Nanobody substitutions against a YlbF family regulator

The target is a YlbF family regulator from Anaerostipes sp. 992a, or possibly one domain of it: MTHRLIDSIKQSDYYRDYQECLKALKKKKDVYERFNQFRRQYYALTKDGQENFSEIEKLQQEYHALLVDTDVVEFMDAEDKVCAVMKDMYDTIAEGLEFDMDFMEG

The starting nanobody, numbered sequentially along its chain: QVQLVESGGGLVQPGGRLRLSCAASGFTFSPTAMQWYRQSPGTERELVAAIRIDSGSTDYGDSVKGRFTISRDNAKTTVYLEMNSLKPEDTATYYCSAHTRTLAYWGRGTQVTVSS

Here is the predicted structure of the unmutated complex.
């Protein structure tokens, strides 16, 4: 069952687009390295739900030129689409299993 | 693409009230948190209020606690800032912000002026 689902995702247009965008981004080695530096710093500032709002603003100002690069923008959009599909899939499975979801109210 | 649109700013007398709105659109993956910041000329931006979208948990800057309330409309991805007992010190440009898992976004701001 899980292998069939993975295979279906891998054959999808959104997953192929993700891989193509990643490949294009990796061809720009300096851009790809800077992007990974940005992502590590953003993750560090946002993990555990802590609010480092001023620091995030300063980080994004520092990386402004990177964040408007077409290959970076297209990759982040493609990645968000894959993540959105995965979240929808998990939510559908949770509904189908009829777990008690009363704790989700509010 | 992604847009954050603030509204509801204006001129108000001390002791007055305003309600700011921030309409968020164009997100493929919903924001995890949304915030209000403000900035007066010659100062750094300061956090006014924040709300976590999934839990509804809120946080406030010390200078506005008890006077301002952040809230959300889950159906439309809109957040509000109810501002009561306004003071001249609250005069600033107010900015909406939204954090996603990968990037933070800011709106263009709306001006609030508290003056007699």

All structures and outcomes here are computed rather than measured, with each effect drawn from a comparison of predicted interfaces.

In the first round, F29Y/T100P/R101W/L103Y is predicted to be a far weaker binder than the starting design. Originally, Phe29 in CDR1 lies against the target's Asp80, Cys83, Ala84 and Lys87. In CDR3, Arg101 forms salt bridges with target Glu79 and Asp80, Leu103 rests against target Phe38, Leu67 and Met76, and the backbones of Thr100 and Leu103 hydrogen-bond to target Tyr42. The variant cannot be placed reliably, and no single substitution can be blamed. The starting nanobody remains the working design.

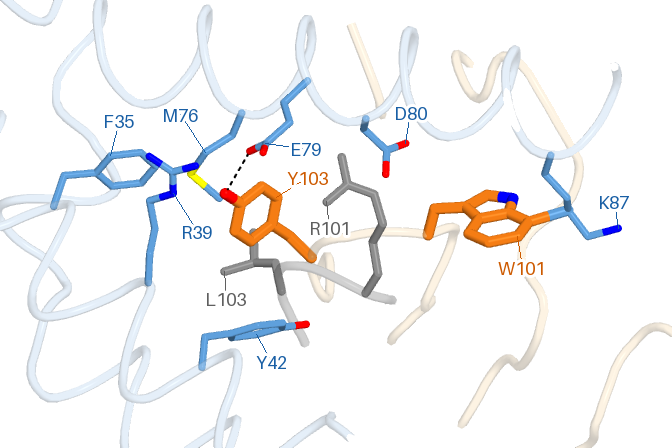
L103Y and R101W with target residues including Tyr42, Met76, Glu79 and Asp80; in the close-ups, old side chains are gray, new ones orange and target residues blue. In every panel, a dashed line is a polar contact in that particular model; the text goes by what most predictions agree on, which may be fewer bonds.

Introducing R101H alone decreases predicted affinity, and the binder's position is again uncertain. Histidine is shorter than arginine and mostly neutral, so it probably cannot keep the salt bridges to target Glu79 and Asp80, and nothing else in this variant makes up for them. Arg101 stays.

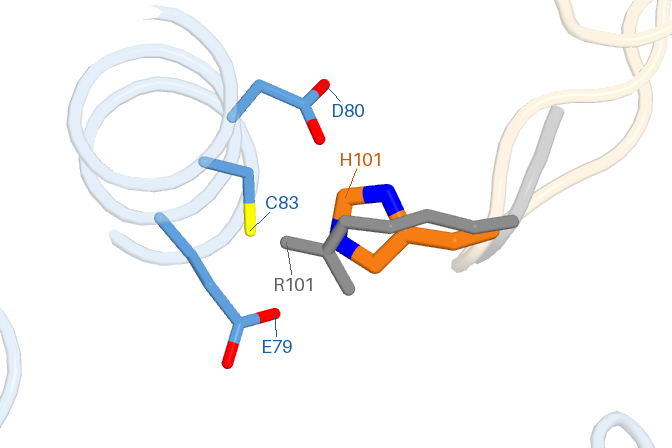
R101H with target Glu79, Asp80 and Cys83.

For the T28G/F29L variant, predicted affinity stays about level. Thr28 in CDR1 had leaned on target Asp80 and Lys81, whereas Gly28 and Leu29 both hydrogen-bond to Asp80 through their backbones. Leucine keeps the phenylalanine's contacts with target Cys83, Ala84 and Lys87, while binder Arg101 loses its packing against target Glu79. Gains and losses appear to cancel, and the pair is not adopted.

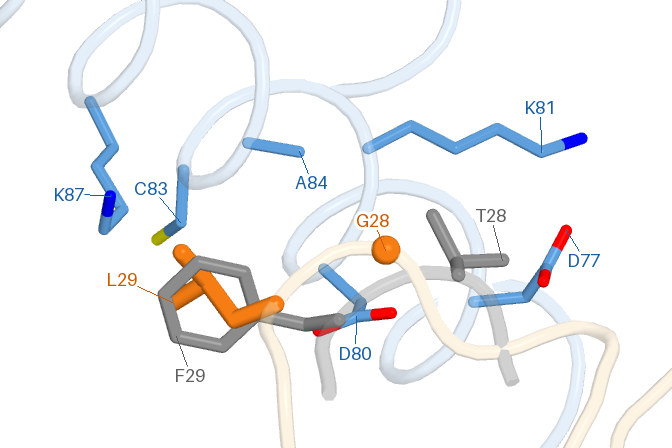
T28G and F29L with target Asp80, Lys81, Cys83, Ala84 and Lys87.

As a variant of the working design, R101H/T102Y/L103W/A104H is a weaker predicted binder. This stretch of CDR3 supplies the Arg101 salt bridges, the nonpolar contacts of Leu103 and a backbone hydrogen bond from Ala104 to target Gln60, with Thr102 only grazing the surface. A run of ring-bearing side chains may crowd the loop, but there is no dependable pose to check this against. The set is dropped.

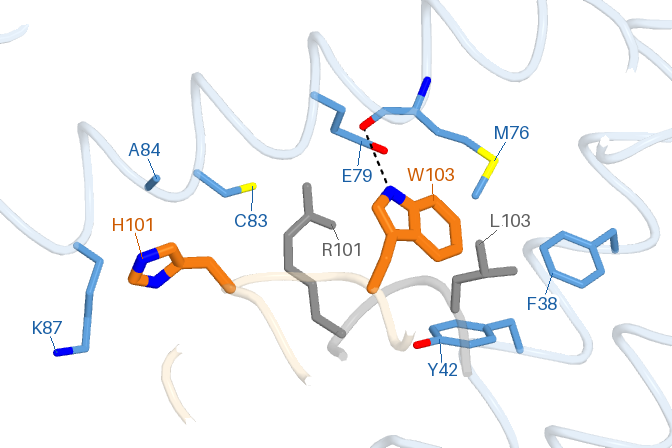
L103W and R101H with target residues including Phe38, Tyr42, Met76 and Glu79.

Introducing F29E/R52W/R101N/T102W sharply decreases predicted affinity and leaves the binding mode unresolved. It replaces Arg52 in CDR2, which hydrogen-bonds to the backbone of target Gly49, and removes the charge of Arg101. It also puts an acid where Phe29 meets target Asp80, and a large ring at position 102. Any of these could contribute, and none is kept.

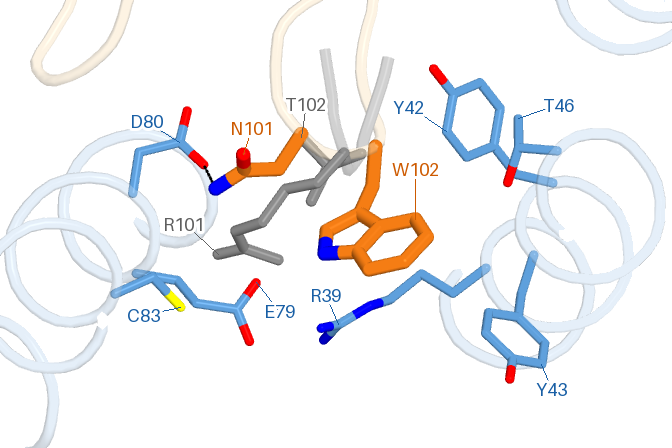
T102W and R101N with target residues including Arg39, Tyr42, Glu79 and Asp80.

For the A104N variant, predicted affinity falls steeply, so the alanine is retained. Ala104 bonds to target Gln60 through its backbone, which asparagine could in principle also do. Yet the model finds no convincing placement for the variant, suggesting that a larger, polar side chain fits poorly where CDR3 runs so close to the target.

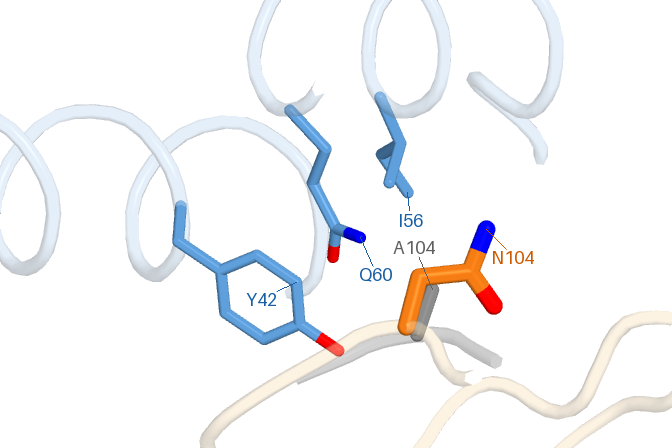
A104N with target Tyr42, Ile56 and Gln60.

H99M is predicted to be a stronger binder than the working design. His99 in CDR3 touches target Phe53 and Ile56, while methionine keeps Ile56 and reaches Thr46 and Glu51 in place of Phe53. A long, flexible, nonpolar side chain plausibly fills this space better than histidine, enough to offset the loss of a salt bridge between framework Arg45 and target Glu57. Met99 enters the working design.

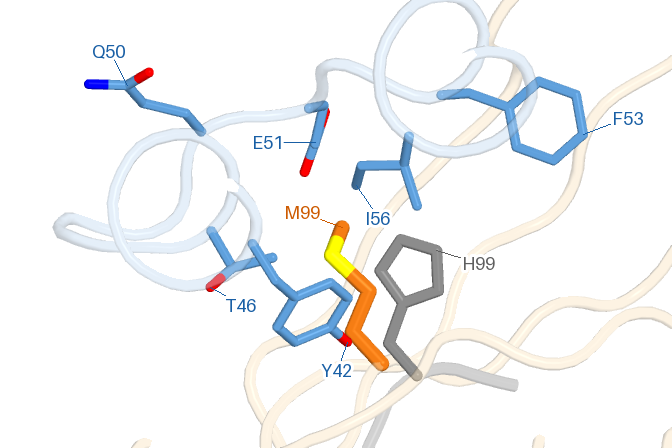
H99M with target residues including Thr46, Glu51, Phe53 and Ile56.

Introducing F29M decreases predicted affinity and shifts the nanobody on the target. Phe29 had covered target Cys83, Ala84 and Lys87, but methionine meets Met76 instead. Binder Thr100 trades its backbone bond to target Tyr42 for one to Gln60, and framework Tyr37 comes off target Phe53. The phenylalanine, which is kept, may help hold the binder's orientation.

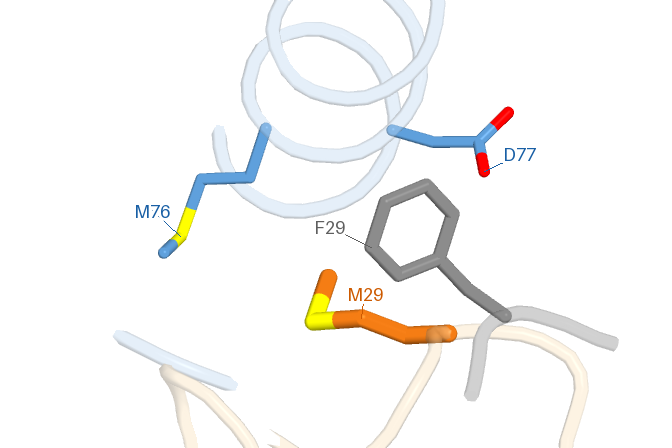
F29M with target Met76 and Asp77, the old binder laid onto the new pose.

For the L103Y variant, predicted affinity falls a long way. Leu103 sits against target Phe38 and Met76. Tyrosine keeps those neighbors, adds target Phe35 and hydrogen-bonds to target Arg39 and Glu79, but the pose moves, and binder Thr28 and Phe29 lose contacts with target Asp80, Cys83 and Lys87. The backbone bond from position 103 to target Tyr42 also disappears. The larger ring seems to fit only by displacing the binder, so leucine stays.

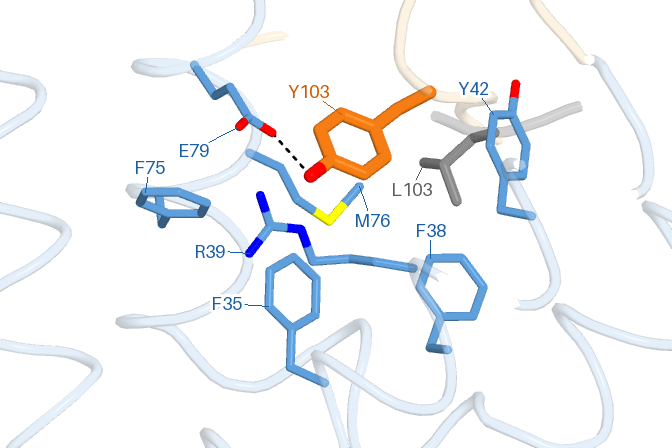
L103Y with target residues including Phe35, Phe38, Arg39, Met76 and Glu79.

As a variant of the working design, A50G/S97D/R101G/L103A is a much weaker predicted binder, with no trustworthy pose. Ala50 in CDR2 only brushes target Glu51, and Ser97 in CDR3 has no regular partner. The other substitutions strip away the Arg101 salt bridges and most of the Leu103 side chain. Those losses are the likeliest cause, although the round does not separate them from the rest. The set is discarded.

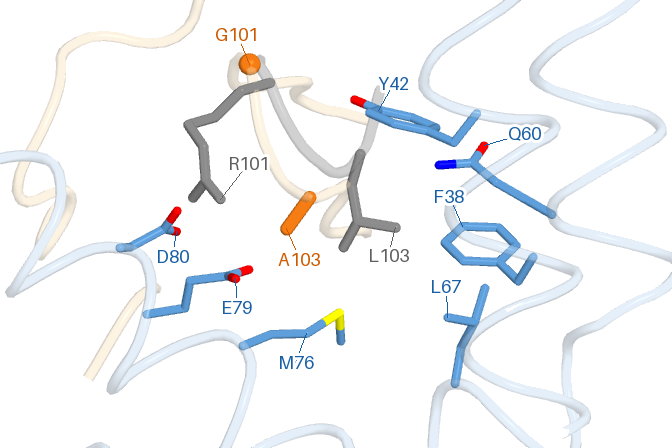
L103A and R101G with target residues including Phe38, Leu67, Met76, Glu79 and Asp80.

Introducing F27Q/S97V/M99Y/R101H greatly increases predicted affinity, and all four substitutions are carried forward. Val97 gives target Phe53 a nonpolar partner that serine did not, and Tyr99 takes over the methionine's contacts with target Glu51 and Ile56. Gln27 in CDR1 just reaches target Asp77, where Phe27 had no steady contact. His101 gives up the arginine's salt bridges, and its closeness to the like-charged target Arg39, and only skims target Tyr42 and Cys83.

Elsewhere, binder Gln35 bonds to the backbone of target Glu51, and binder Arg52 and Arg45 form salt bridges with target Glu51 and Glu57, while Thr28 and Phe29 lose some packing. The interface appears to lean more on the region around target Glu51 and Phe53, though no single substitution can be credited. R101H, unfavorable alone in the starting design, is evidently compatible with this setting.

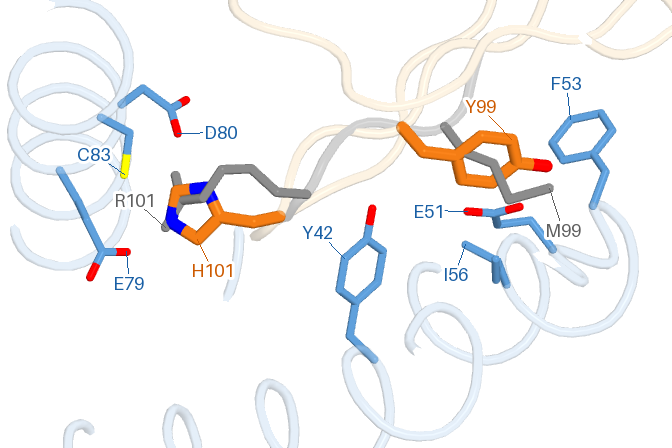
M99Y and R101H with target residues including Tyr42, Glu51, Ile56, Glu79 and Cys83.

For the P31L/I51L variant, predicted affinity rises, and the pair joins the working design. Neither position 31 in CDR1 nor position 51 in CDR2 steadily touches the target, before or after, so direct contacts do not explain the gain. Binder Gln1 and Gln27 do acquire hydrogen bonds to target Asp77, and Phe29 settles against target Ala84, which may reflect a change in how CDR1 is held.

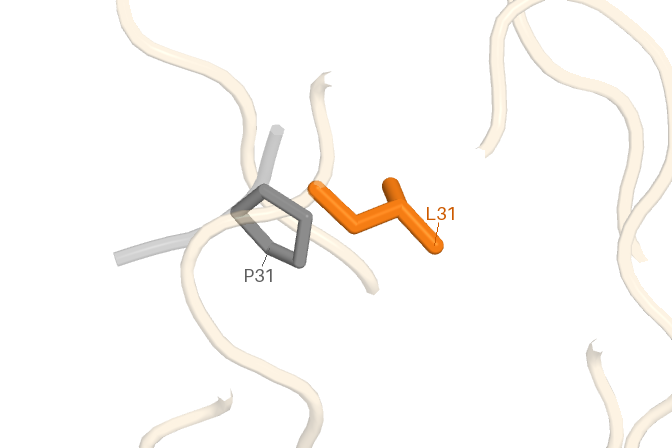
P31L, with no target residue close enough to be drawn.

T102D is predicted to be a far weaker binder than the working design. By now Thr102 is well engaged, lying against target Met76, Glu79 and Asp80 and bonding to Asp80 through both backbone and side chain. Aspartate keeps only the Met76 contact and places a negative charge beside the target's acids. Repulsion is the likely explanation, and binder Ser30 and Thr100 also lose their bonds to target Asp80. Threonine is retained.

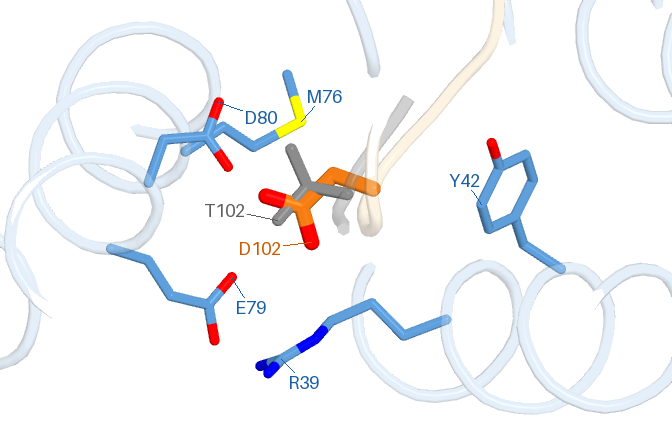
T102D with target residues including Met76, Glu79 and Asp80.

Introducing Q35F markedly decreases predicted affinity. Binder Gln35, at the end of CDR1, hydrogen-bonds to the backbone of target Glu51, which a phenylalanine side chain cannot do. The ring rests on target Gln50 instead, and binder Tyr37 and Arg52 bond to that residue too, but the Arg52 salt bridge and Tyr99 contact with Glu51 are lost. The new contacts appear to be a poor exchange for the network around Glu51, and glutamine stays.

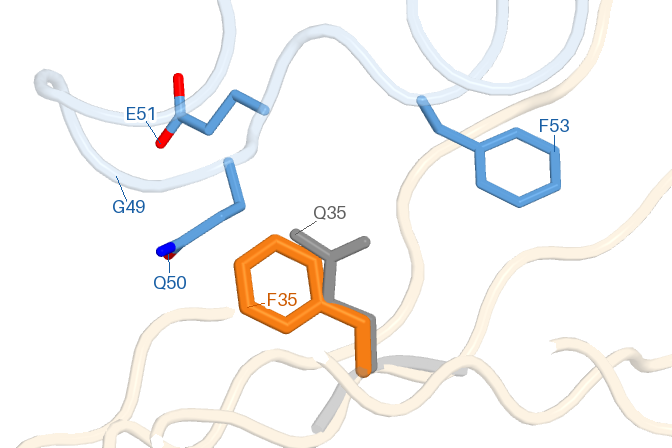
Q35F with target Gly49, Gln50, Glu51 and Phe53.

For the F29L/A33H/V97Y/A104S variant, predicted affinity drops heavily and no reliable complex emerges. In the working design, Phe29 meets target Lys81 and Ala84, Ala33 in CDR1 lightly touches target Glu51, Val97 lies against target Phe53 and Ala104 bonds to target Gln60. Leu29 was tolerated earlier alongside Gly28, so crowding from the other, larger replacements is plausible but unproven. None is adopted.

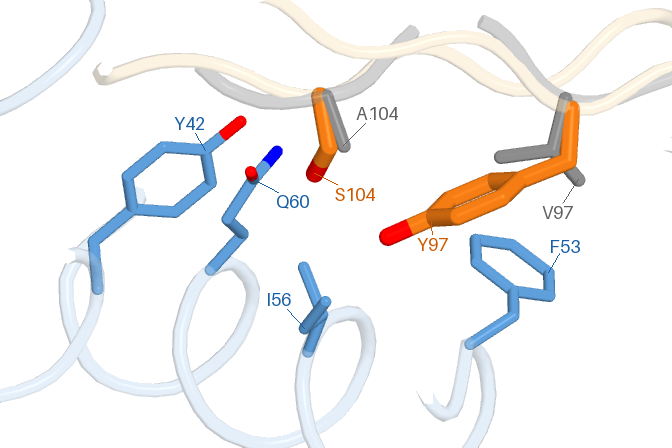
A104S and V97Y with target Tyr42, Phe53, Ile56 and Gln60, the variant laid onto the earlier design's pose.

As a variant of the working design, Q27F/A104N is a far weaker predicted binder and cannot be positioned with confidence. Restoring phenylalanine removes the side chain that bonds Gln27 to the backbone of target Asp77, and asparagine again replaces the alanine beside target Gln60. A104N was very unfavorable alone and could account for the result, so the cost of Q27F remains unknown. Both are dropped.

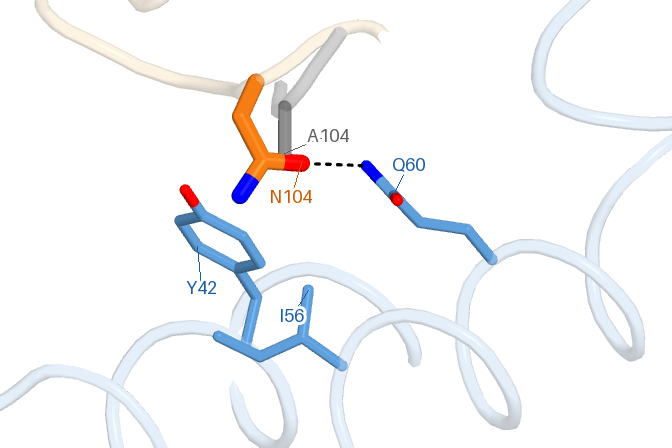
A104N with target Tyr42, Ile56 and Gln60.

Introducing Y99D greatly decreases predicted affinity. Tyr99 spans target Glu51 and Ile56, whereas the short aspartate makes only glancing contact with target Tyr42. The salt bridge from binder Arg52 to target Glu51 goes, as does the backbone bond from binder Thr100 to target Tyr42. Taken with H99M, this suggests that the site prefers a long, largely nonpolar side chain to a small acid. Tyrosine is kept.

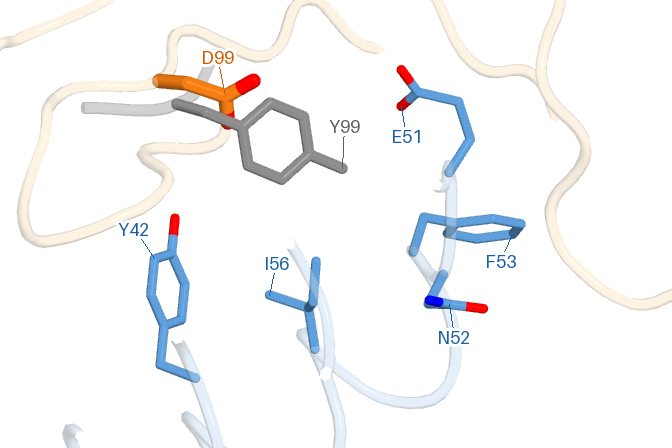
Y99D with target residues including Tyr42, Glu51, Phe53 and Ile56.

For the S30P variant, predicted affinity falls, and serine is retained. Ser30 in CDR1 hydrogen-bonds to the backbone of target Asp80, while proline, which has no hydrogen-bond donor, touches target Ala84 instead. Binder Phe29 moves from Ala84 to Asp80, and Gln27 lets go of target Asp77. The missing bond and a stiffer backbone probably unsettle the loop.

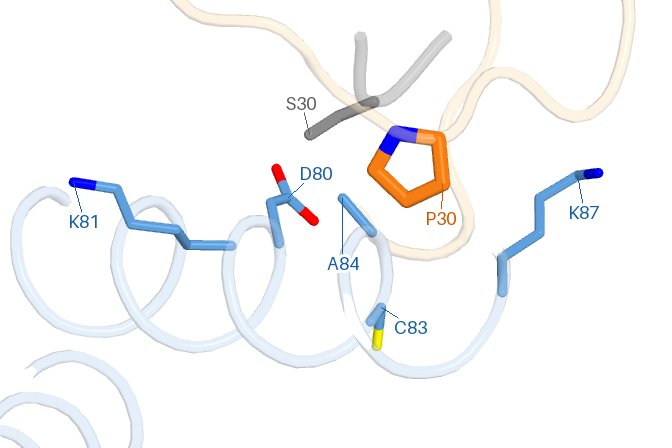
S30P with target residues including Asp80, Lys81 and Ala84.

The best design overall is the one reached with P31L/I51L. It differs from the start by F27Q/P31L/I51L/S97V/H99Y/R101H and is predicted to bind far more strongly, with a confidently modelled interface.

Its sequence is: QVQLVESGGGLVQPGGRLRLSCAASGQTFSLTAMQWYRQSPGTERELVAALRIDSGSTDYGDSVKGRFTISRDNAKTTVYLEMNSLKPEDTATYYCVAYTHTLAYWGRGTQVTVSS

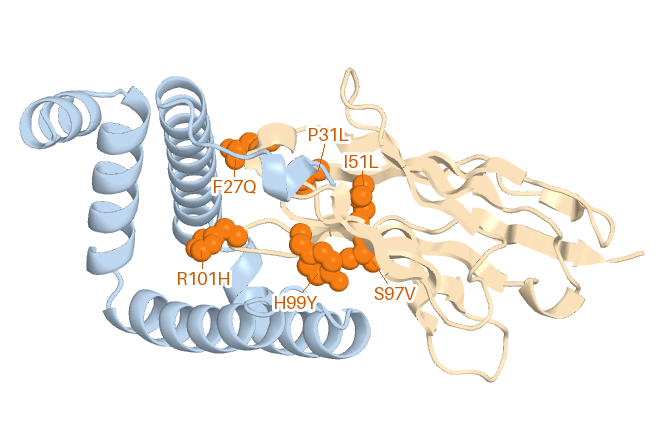
The whole final complex, with the target pale blue, the binder pale orange and the side chains that differ from the start as orange spheres.

Against this target, the predictions favor a CDR3 with well-fitted nonpolar side chains and backbone hydrogen bonds to the target's Tyr42 and Gln60. Binder position 103 suits leucine, set against target Phe38, Leu67 and Met76, and position 104 suits a small alanine. Position 99 favors a long, largely nonpolar residue such as methionine or tyrosine over target Glu51 and Ile56. Target Phe53 is covered by binder Val97, Tyr37 and Trp106, though the valine was never tested alone.

Around the target's acidic residues, the predictions favor hydrogen-bond donors and positive charges. Binder Gln35 and Arg52 hold target Glu51, and binder Arg45 pairs with target Glu57. Binder Ser30, Thr100 and Thr102 bond to target Asp80, and Gln27 to target Asp77, with Phe29 packed alongside. Position 101 depends on context, with arginine preferred in the starting design and histidine accommodated in the final one.

The changes to avoid are aspartate at binder positions 99 or 102, tyrosine at 103, asparagine at 104, phenylalanine at 35, proline at 30 and methionine at 29. New contacts at a substituted position often come with lower predicted affinity when the binder shifts or established contacts are lost elsewhere.